# Designing a minibinder against an RNase H domain

A tyrosine flanked by two arginines sits in a surface loop of our target, an RNase H type-1 domain-containing protein. The site also includes a leucine, several asparagines and a group of acidic side chains. Facing it is a helical minibinder of 80 residues.

Target: MVTGEGCWLVYADGASRGNPGPASIGAVIFDDKNRECHRISEPIGRATNNEAEYRAAIAGVEAALALGARHVELRMDSELVVRQLDSRYRVRNPGLKRLFARMKELRWRFASFRAVAIPRADNALADRLANQALDRSGA

Starting binder: ERTLFRRLRRAFRGMPPAEFIELAEPVADDFKRRIDEAKGAGAEAEADALEEEFEEFMNDLGAYRKNASNPAYMRWFLSQ

Predicted starting complex, target first:
């Protein structure tokens, strides 16, 4: 376990090819020495875009927690999700409320947690991982 | 019924997807400004309505951005 300036980075992205429709998640976890230590590329069945984004965040943060991260910065290109997670916007959709509640539960497991919106160009690997999962499943 | 995003796409159905995304980006920015402004003014009912609209708009825009080059998705989307 690493500490202090040793914040782990989680890049997460969801994809849906129907909205709702066949969906997937992608995530990449970097430890506090900026070393890539885990990737996620999984289909998740049918979901909307926003649901897939939340599920990618949950999976990435769960992986970071399991690997021993105490300080996490979640990076996503969804300003909606980030603003909901940083308490600027309320979660309105009932399906998203359940996923948001899970994220709230996970946040308390860390010594510090922060969500940051990033440009889509800076989230390319997570996006590619999500799309590769859909491509492999034939969606 | 239809979200604002879908109504706009229907109104501009001849526009190439990349161009439409560029047209939609300022709309998303406007939602954010209006939500923040409403909250700053204490207009909670207005902020709530805007947040709901923004959530729906971003759901469609997010999917559209990721699938704009996918013909099957575009056929499905435009049939909505």
């Amino acid at each position: 376990m690493v500490t202090g300036e040793g914040c782990w980075l989680v890049y997460a992205d969801g994809a849906s090819r129907g909205n709702p429709g066949p969906a997937s998640i992608g995530a990449v976890i970097f430890d506090d020495k900026n070393r890539e230590c885990h990737r996620i590329s999984e289909p998740i069945g049918r979901a909307t875009n926003n649901e897939a984004e939340y599920r990618a965040a949950i999976a990435g943060v769960e992986a970071a927690l399991a690997l021993g991260a105490r300080h996490v910065e979640l990076r996503m290109d969804s300003e909606l999700v980030v603003r909901q997670l940083d308490s600027r916007y309320r979660v309105r959709n009932p399906g998203l409320k359940r996923l948001f509640a899970r994220m709230k539960e996970l946040r308390w497991r860390f010594a510090s947690f922060r969500a940051v919106a990033i440009p889509r160009a800076d989230n390319a690997l997570a996006d590619r991982l999500a799309n590769q999962a859909l491509d492999r499943s034939g969606a | 019924e239809r979200t604002l995003f879908r109504r706009l796409r229907r109104a501009f159905r001849g526009m190439p997807p990349a161009e439409f995304i560029e047209l939609a980006e300022p709309v998303a920015d406007d939602f954010k400004r209006r939500i923040d402004e409403a909250k700053g003014a204490g207009a909670e009912a207005e902020a709530d309505a805007l947040e709901e609209e923004f959530e729906e708009f971003m759901n469609d825009l997010g999917a559209y951005r990721k699938n704009a080059s996918n013909p099957a998705y575009m056929r499905w989307f435009l049939s909505q």

Every structure and every effect on binding here comes from computation rather than experiment. Each variant is built on, and compared with, the best design so far, called the reference.

Variant 1. Glu25Lys and Lys66Arg alter two charged binder residues. Glu25 pairs with target Arg120, while Lys66 forms salt bridges with target Asp13 and Glu53. Once both are introduced, the binder is predicted to become far weaker. No reliable bound structure emerges. Charge repulsion at 25 or a bulkier group at 66 could be responsible.

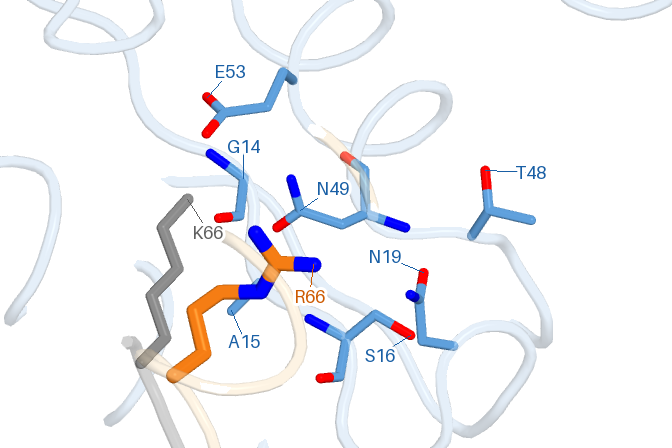
Lys66Arg overlaid on the reference pose, with the old side chain gray, the new one orange, and target residues including Gly14 and Glu53 blue. In every panel, a dashed line is a polar contact in that particular model; the text counts only contacts that most of the models share.

Variant 2. Asn59Glu and Gly62Glu add acids to binder helix 3. Asn59 hydrogen-bonds to the backbone of target Asn49 and Asn50, and Gly62 just grazes Asn49. Introducing the pair is expected to lower binding sharply. The binder cannot be placed with confidence, perhaps because long side chains crowd this close approach.

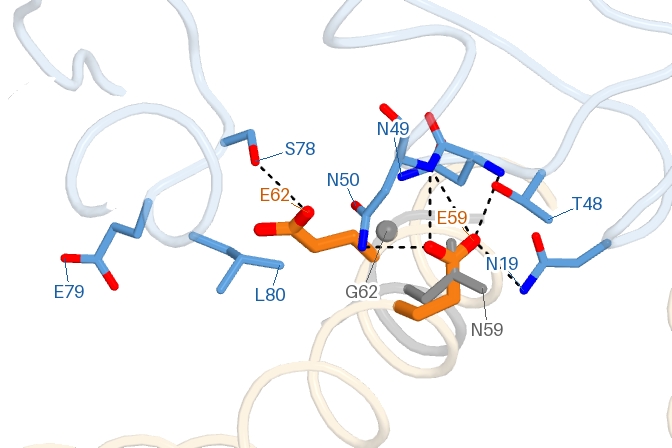
Asn59Glu and Gly62Glu with target Asn49, Asn50 and Leu80.

Variant 3. Glu55Asp shortens a helix 3 residue that hydrogen-bonds to target Gln84 and the backbone of Arg92 and Asn93, while resting against Leu80 and Leu96. Given this mutation, the model expects diminished binding. Asp55 bonds only to target Asn50, suggesting that its carboxylate falls short of the loop.

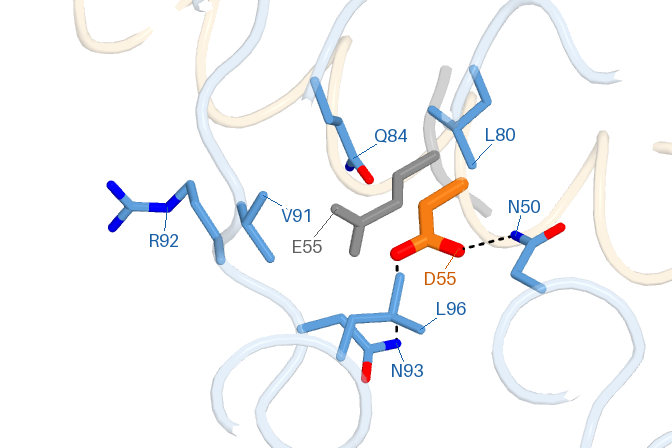
Glu55Asp with target Asn50, Gln84, Arg92 and Asn93.

Variant 4. Lys39Gln neutralizes a helix 2 residue that only brushes target Arg88 and Tyr89. If tested, it is predicted to come out ahead, and it becomes the reference. Gln39 hydrogen-bonds to the backbone of target Arg88. That bond may help, as may shedding a positive charge beside an arginine-rich loop.

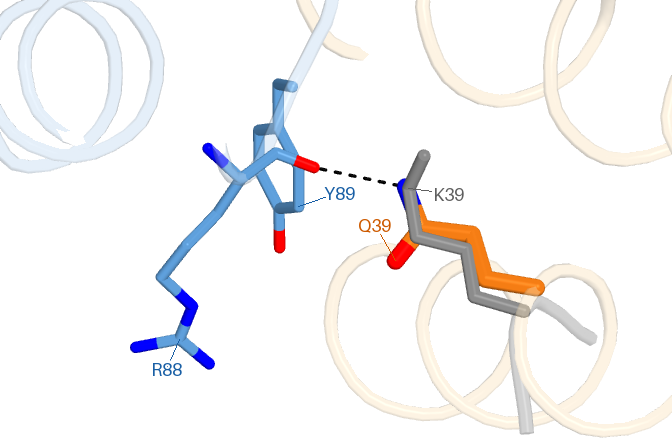
Lys39Gln beside target Arg88 and Tyr89.

Variant 5. Glu51His and Met58Tyr both change helix 3. Glu51 touches target Tyr89 and bonds to the Arg90 backbone, while Met58 lies against target Leu80. Together they have a roughly neutral influence on predicted binding and are not kept. His51 trades the hydrogen bond for more packing along the loop, and Tyr58 adds contacts with target Ser78 and Glu79. Gains and losses may cancel.

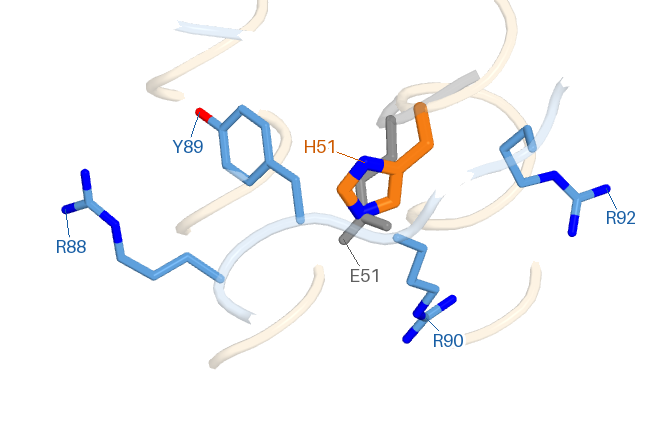
Glu51His with target Tyr89, Arg90 and Arg92.

Variant 6. Gln39Val puts a short, nonpolar side chain where the binder bonds to the backbone of target Arg88. Once it is introduced, modelled binding becomes weaker. Val39 makes no lasting target contact, which suggests that glutamine offers more than the removal of lysine's charge.

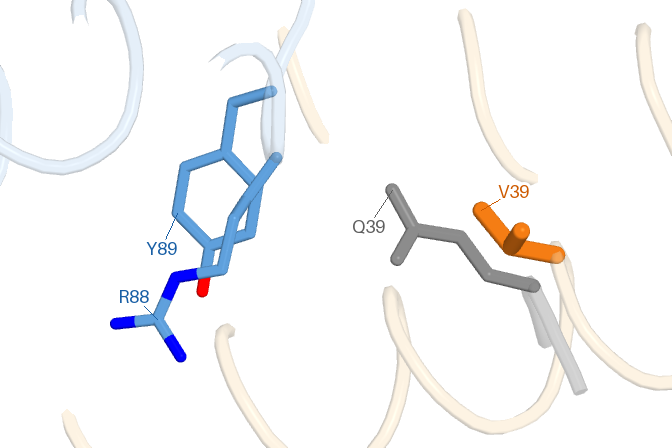
Gln39Val beside target Arg88 and Tyr89.

Variant 7. Glu55Gln keeps the length but removes the charge of the side chain that bonds to target Gln84, Arg92 and Asn93. Introducing it lowers predicted binding. Gln55 still touches target Leu80 and Leu96 but loses those hydrogen bonds. Taken with Glu55Asp, this implies that the position needs both reach and a carboxylate.

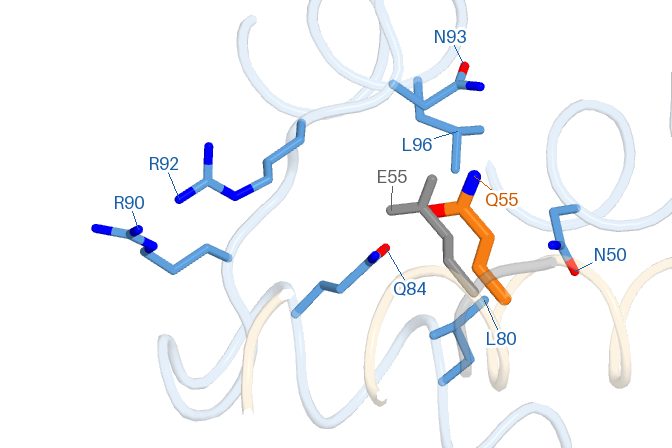
Glu55Gln with target Leu80, Gln84, Arg92 and Leu96.

Variant 8. Phe54Leu replaces a helix 3 ring nestled against target Leu80 and Tyr89. Given this swap, the model expects diminished binding. Leu54 touches the same residues, so the contacts do not explain the loss. The larger aromatic side chain may simply fill the space better.

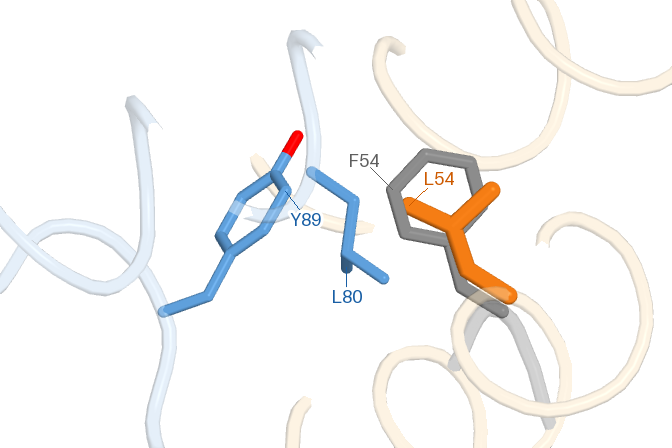
Phe54Leu against target Leu80 and Tyr89.

Variant 9. Arg65Tyr and Lys66Arg change neighbors in helix 3. Arg65 leans on target Arg120, and Lys66 pairs with target Asp13 and Glu53. If tested, this variant is expected to fall far behind the reference. It yields no trustworthy pose. Lys66Arg is the suspect shared with variant 1, though neither variant isolates it.

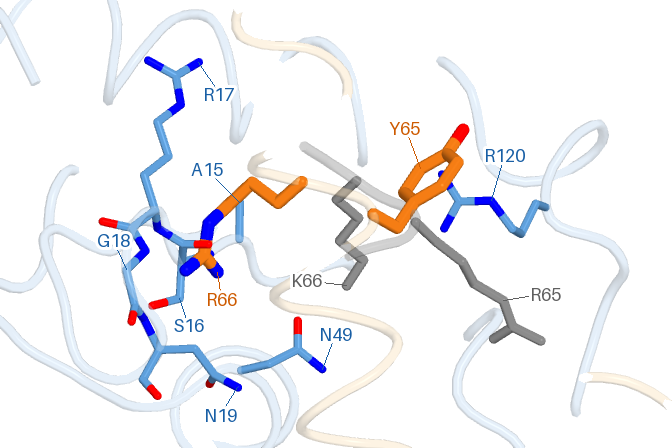
Arg65Tyr and Lys66Arg overlaid on the reference pose, with target Ser16, Asn49 and Arg120.

Variant 10. Glu51Asn and Asn59Asp move a negative charge along helix 3. Glu51 contacts target Tyr89 and Arg90, and Asn59 bonds to the backbone of target Asn49 and Asn50. The pair favors binding in the model, and both enter the reference. Asn51 rests against target Arg92, Asp59 retains the backbone bonds, and binder Lys66 gains a salt bridge to target Asp77. A carboxylate may accept those backbone bonds more strongly, but either mutation could account for the gain.

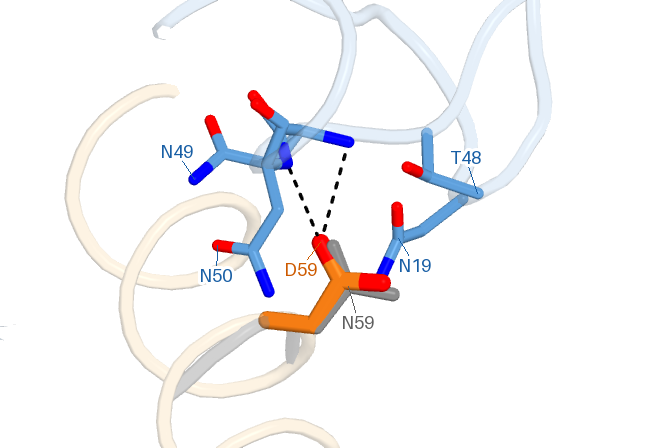
Asn59Asp with target Asn19, Thr48, Asn49 and Asn50.

Variant 11. Lys32Arg enlarges a helix 2 residue that pairs with target Glu79 and touches Arg83 and Tyr89. Once it is introduced, the binder is predicted to become weaker. Arg32 keeps the salt bridge but loses the tyrosine contact. Its broader charged tip may fit less comfortably beside target Arg83.

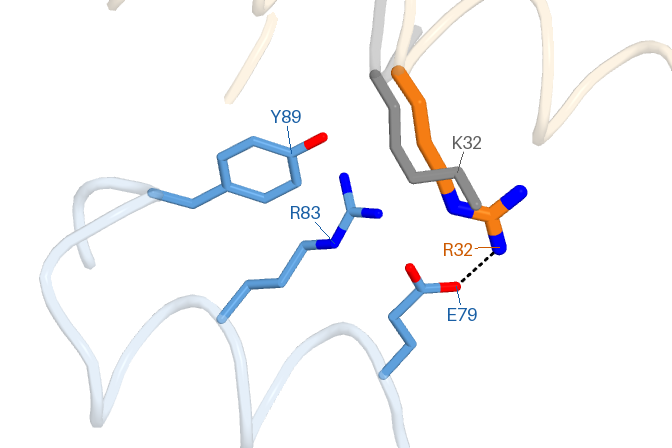
Lys32Arg with target Glu79, Arg83 and Tyr89.

Variant 12. Asp59Gln and Asp60Asn turn two binder acids into amides. Asp59 bonds to the backbone of target Asn49 and Asn50, and Asp60 to target Asn19. Introducing both is expected to lower binding. Asn60 keeps its bond, whereas Gln59 exchanges those backbone bonds for one to target Thr48, making position 59 the likelier cause.

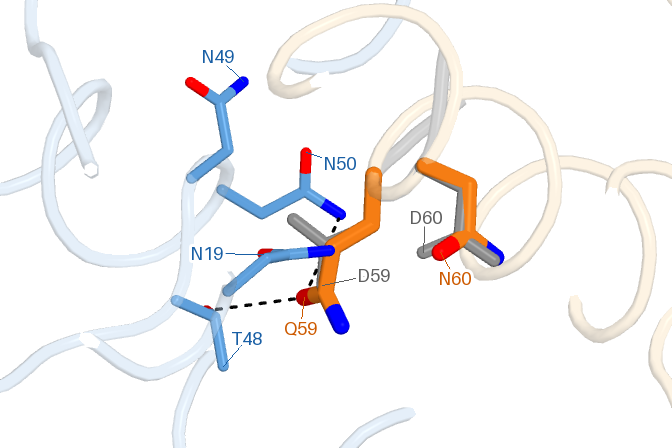
Asp59Gln and Asp60Asn with target Asn19, Thr48, Asn49 and Asn50.

Variant 13. Asn51Tyr and Asp59Tyr place rings where the binder meets target Arg92 and the Asn49–Asn50 backbone, respectively. Given both, the model expects greatly diminished binding. No dependable complex is found. Crowding at 59 would fit the earlier results with longer side chains there, although each came with a second mutation.

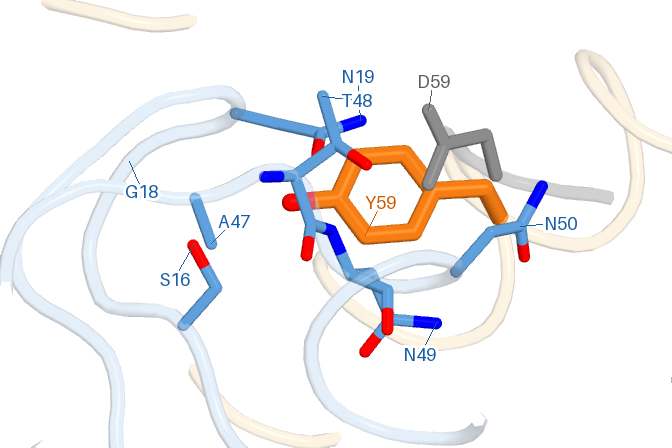
Asp59Tyr overlaid on the reference pose, with target Asn19, Asn49 and Asn50.

Variant 14. Ala63Pro changes a small helix 3 residue tucked against target Asn19 and Asn49. Proline in this part of the binder disfavors predicted binding. Pro63 keeps only the Asn49 contact, and binder Arg6 and Tyr73 lose their hold on target Asn19 and Gly18. Lacking a backbone NH, proline probably distorts the helix.

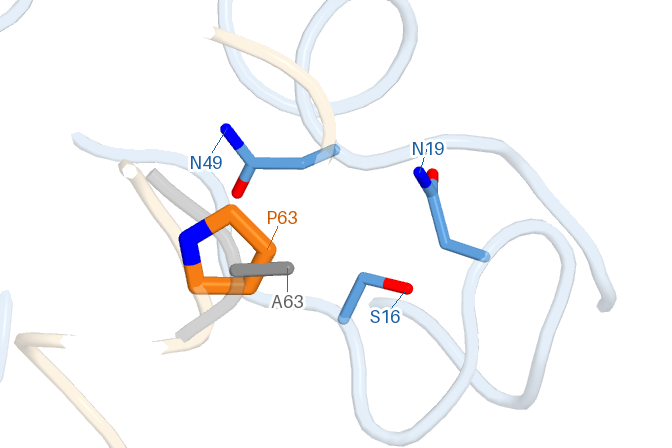
Ala63Pro with target Ser16, Asn19 and Asn49.

Variant 15. Ala47Leu extends a helix 3 residue that has no consistent target contact. If tested, it is predicted to come out ahead, so it joins the reference. Leu47 lies against target Arg90, which also gains a salt bridge with binder Glu44, although binder Gln39 loses its hydrogen bond. Leucine may steady the arginine by covering its nonpolar stem.

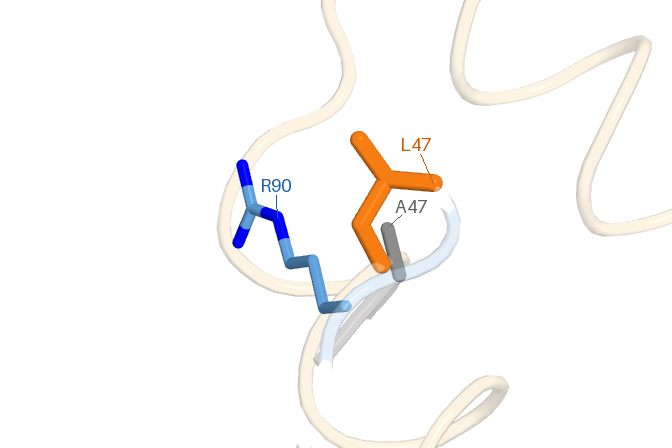
Ala47Leu beside target Arg90.

Variant 16. Asp36Gln replaces a helix 2 acid that pairs with target Arg83 and hydrogen-bonds to target Tyr89. The mutation disfavors binding in the model. Gln36 finds no stable partner, and binder Lys32 also loses contacts with both residues. Binder Gln39 regains its bond, apparently too little to compensate.

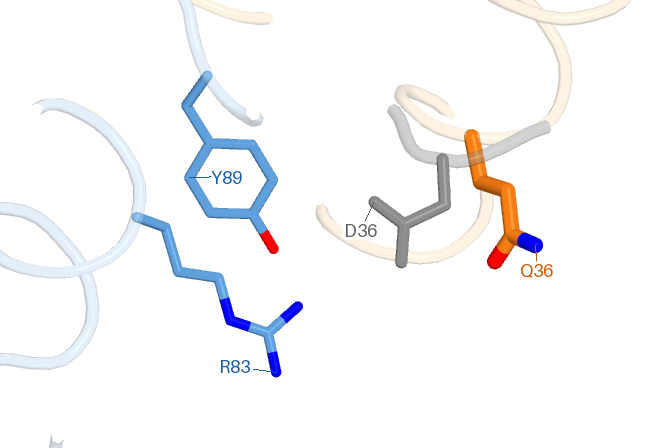
Asp36Gln with target Arg83 and Tyr89.

The best design is variant 15, which carries Lys39Gln, Ala47Leu, Glu51Asn and Asn59Asp. Its interface is modelled with confidence, and it is predicted to bind far better than the starting binder.

Final binder: ERTLFRRLRRAFRGMPPAEFIELAEPVADDFKRRIDEAQGAGAEAELDALNEEFEEFMDDLGAYRKNASNPAYMRWFLSQ

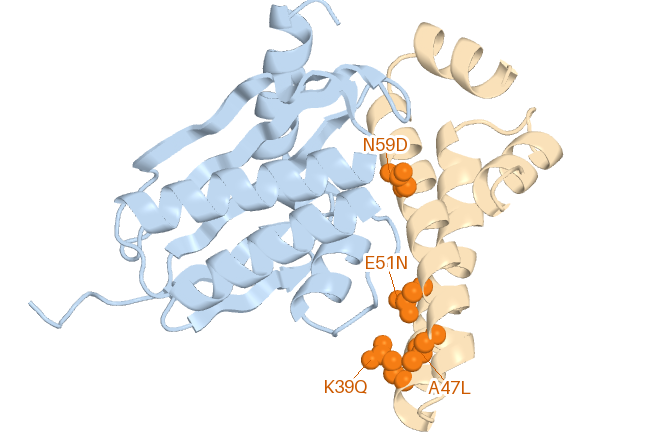
The final complex, with the target pale blue, the binder pale orange and the mutated side chains as orange spheres.

The predictions favor a binder whose helix 3 presents acids of well-matched length to the target's backbone: glutamate at 55 for target Arg92 and Asn93, and a short aspartate at 59 for target Asn49 and Asn50, the latter tried only alongside asparagine at 51. They also favor phenylalanine at 54 against target Leu80 and Tyr89, leucine at 47 against target Arg90, and probably lysine at 66 among target Asp13, Glu53 and Asp77. On helix 2, they prefer lysine at 32 and aspartate at 36, opposite target Glu79 and Arg83, with glutamine at 39.

The same predictions argue against shortening or neutralizing binder Glu55, trading the ring at 54 for leucine, or placing proline at 63, and less directly against long side chains at 59. Even conservative swaps deserve caution, since this site appears to be as selective about length and shape as it is about charge.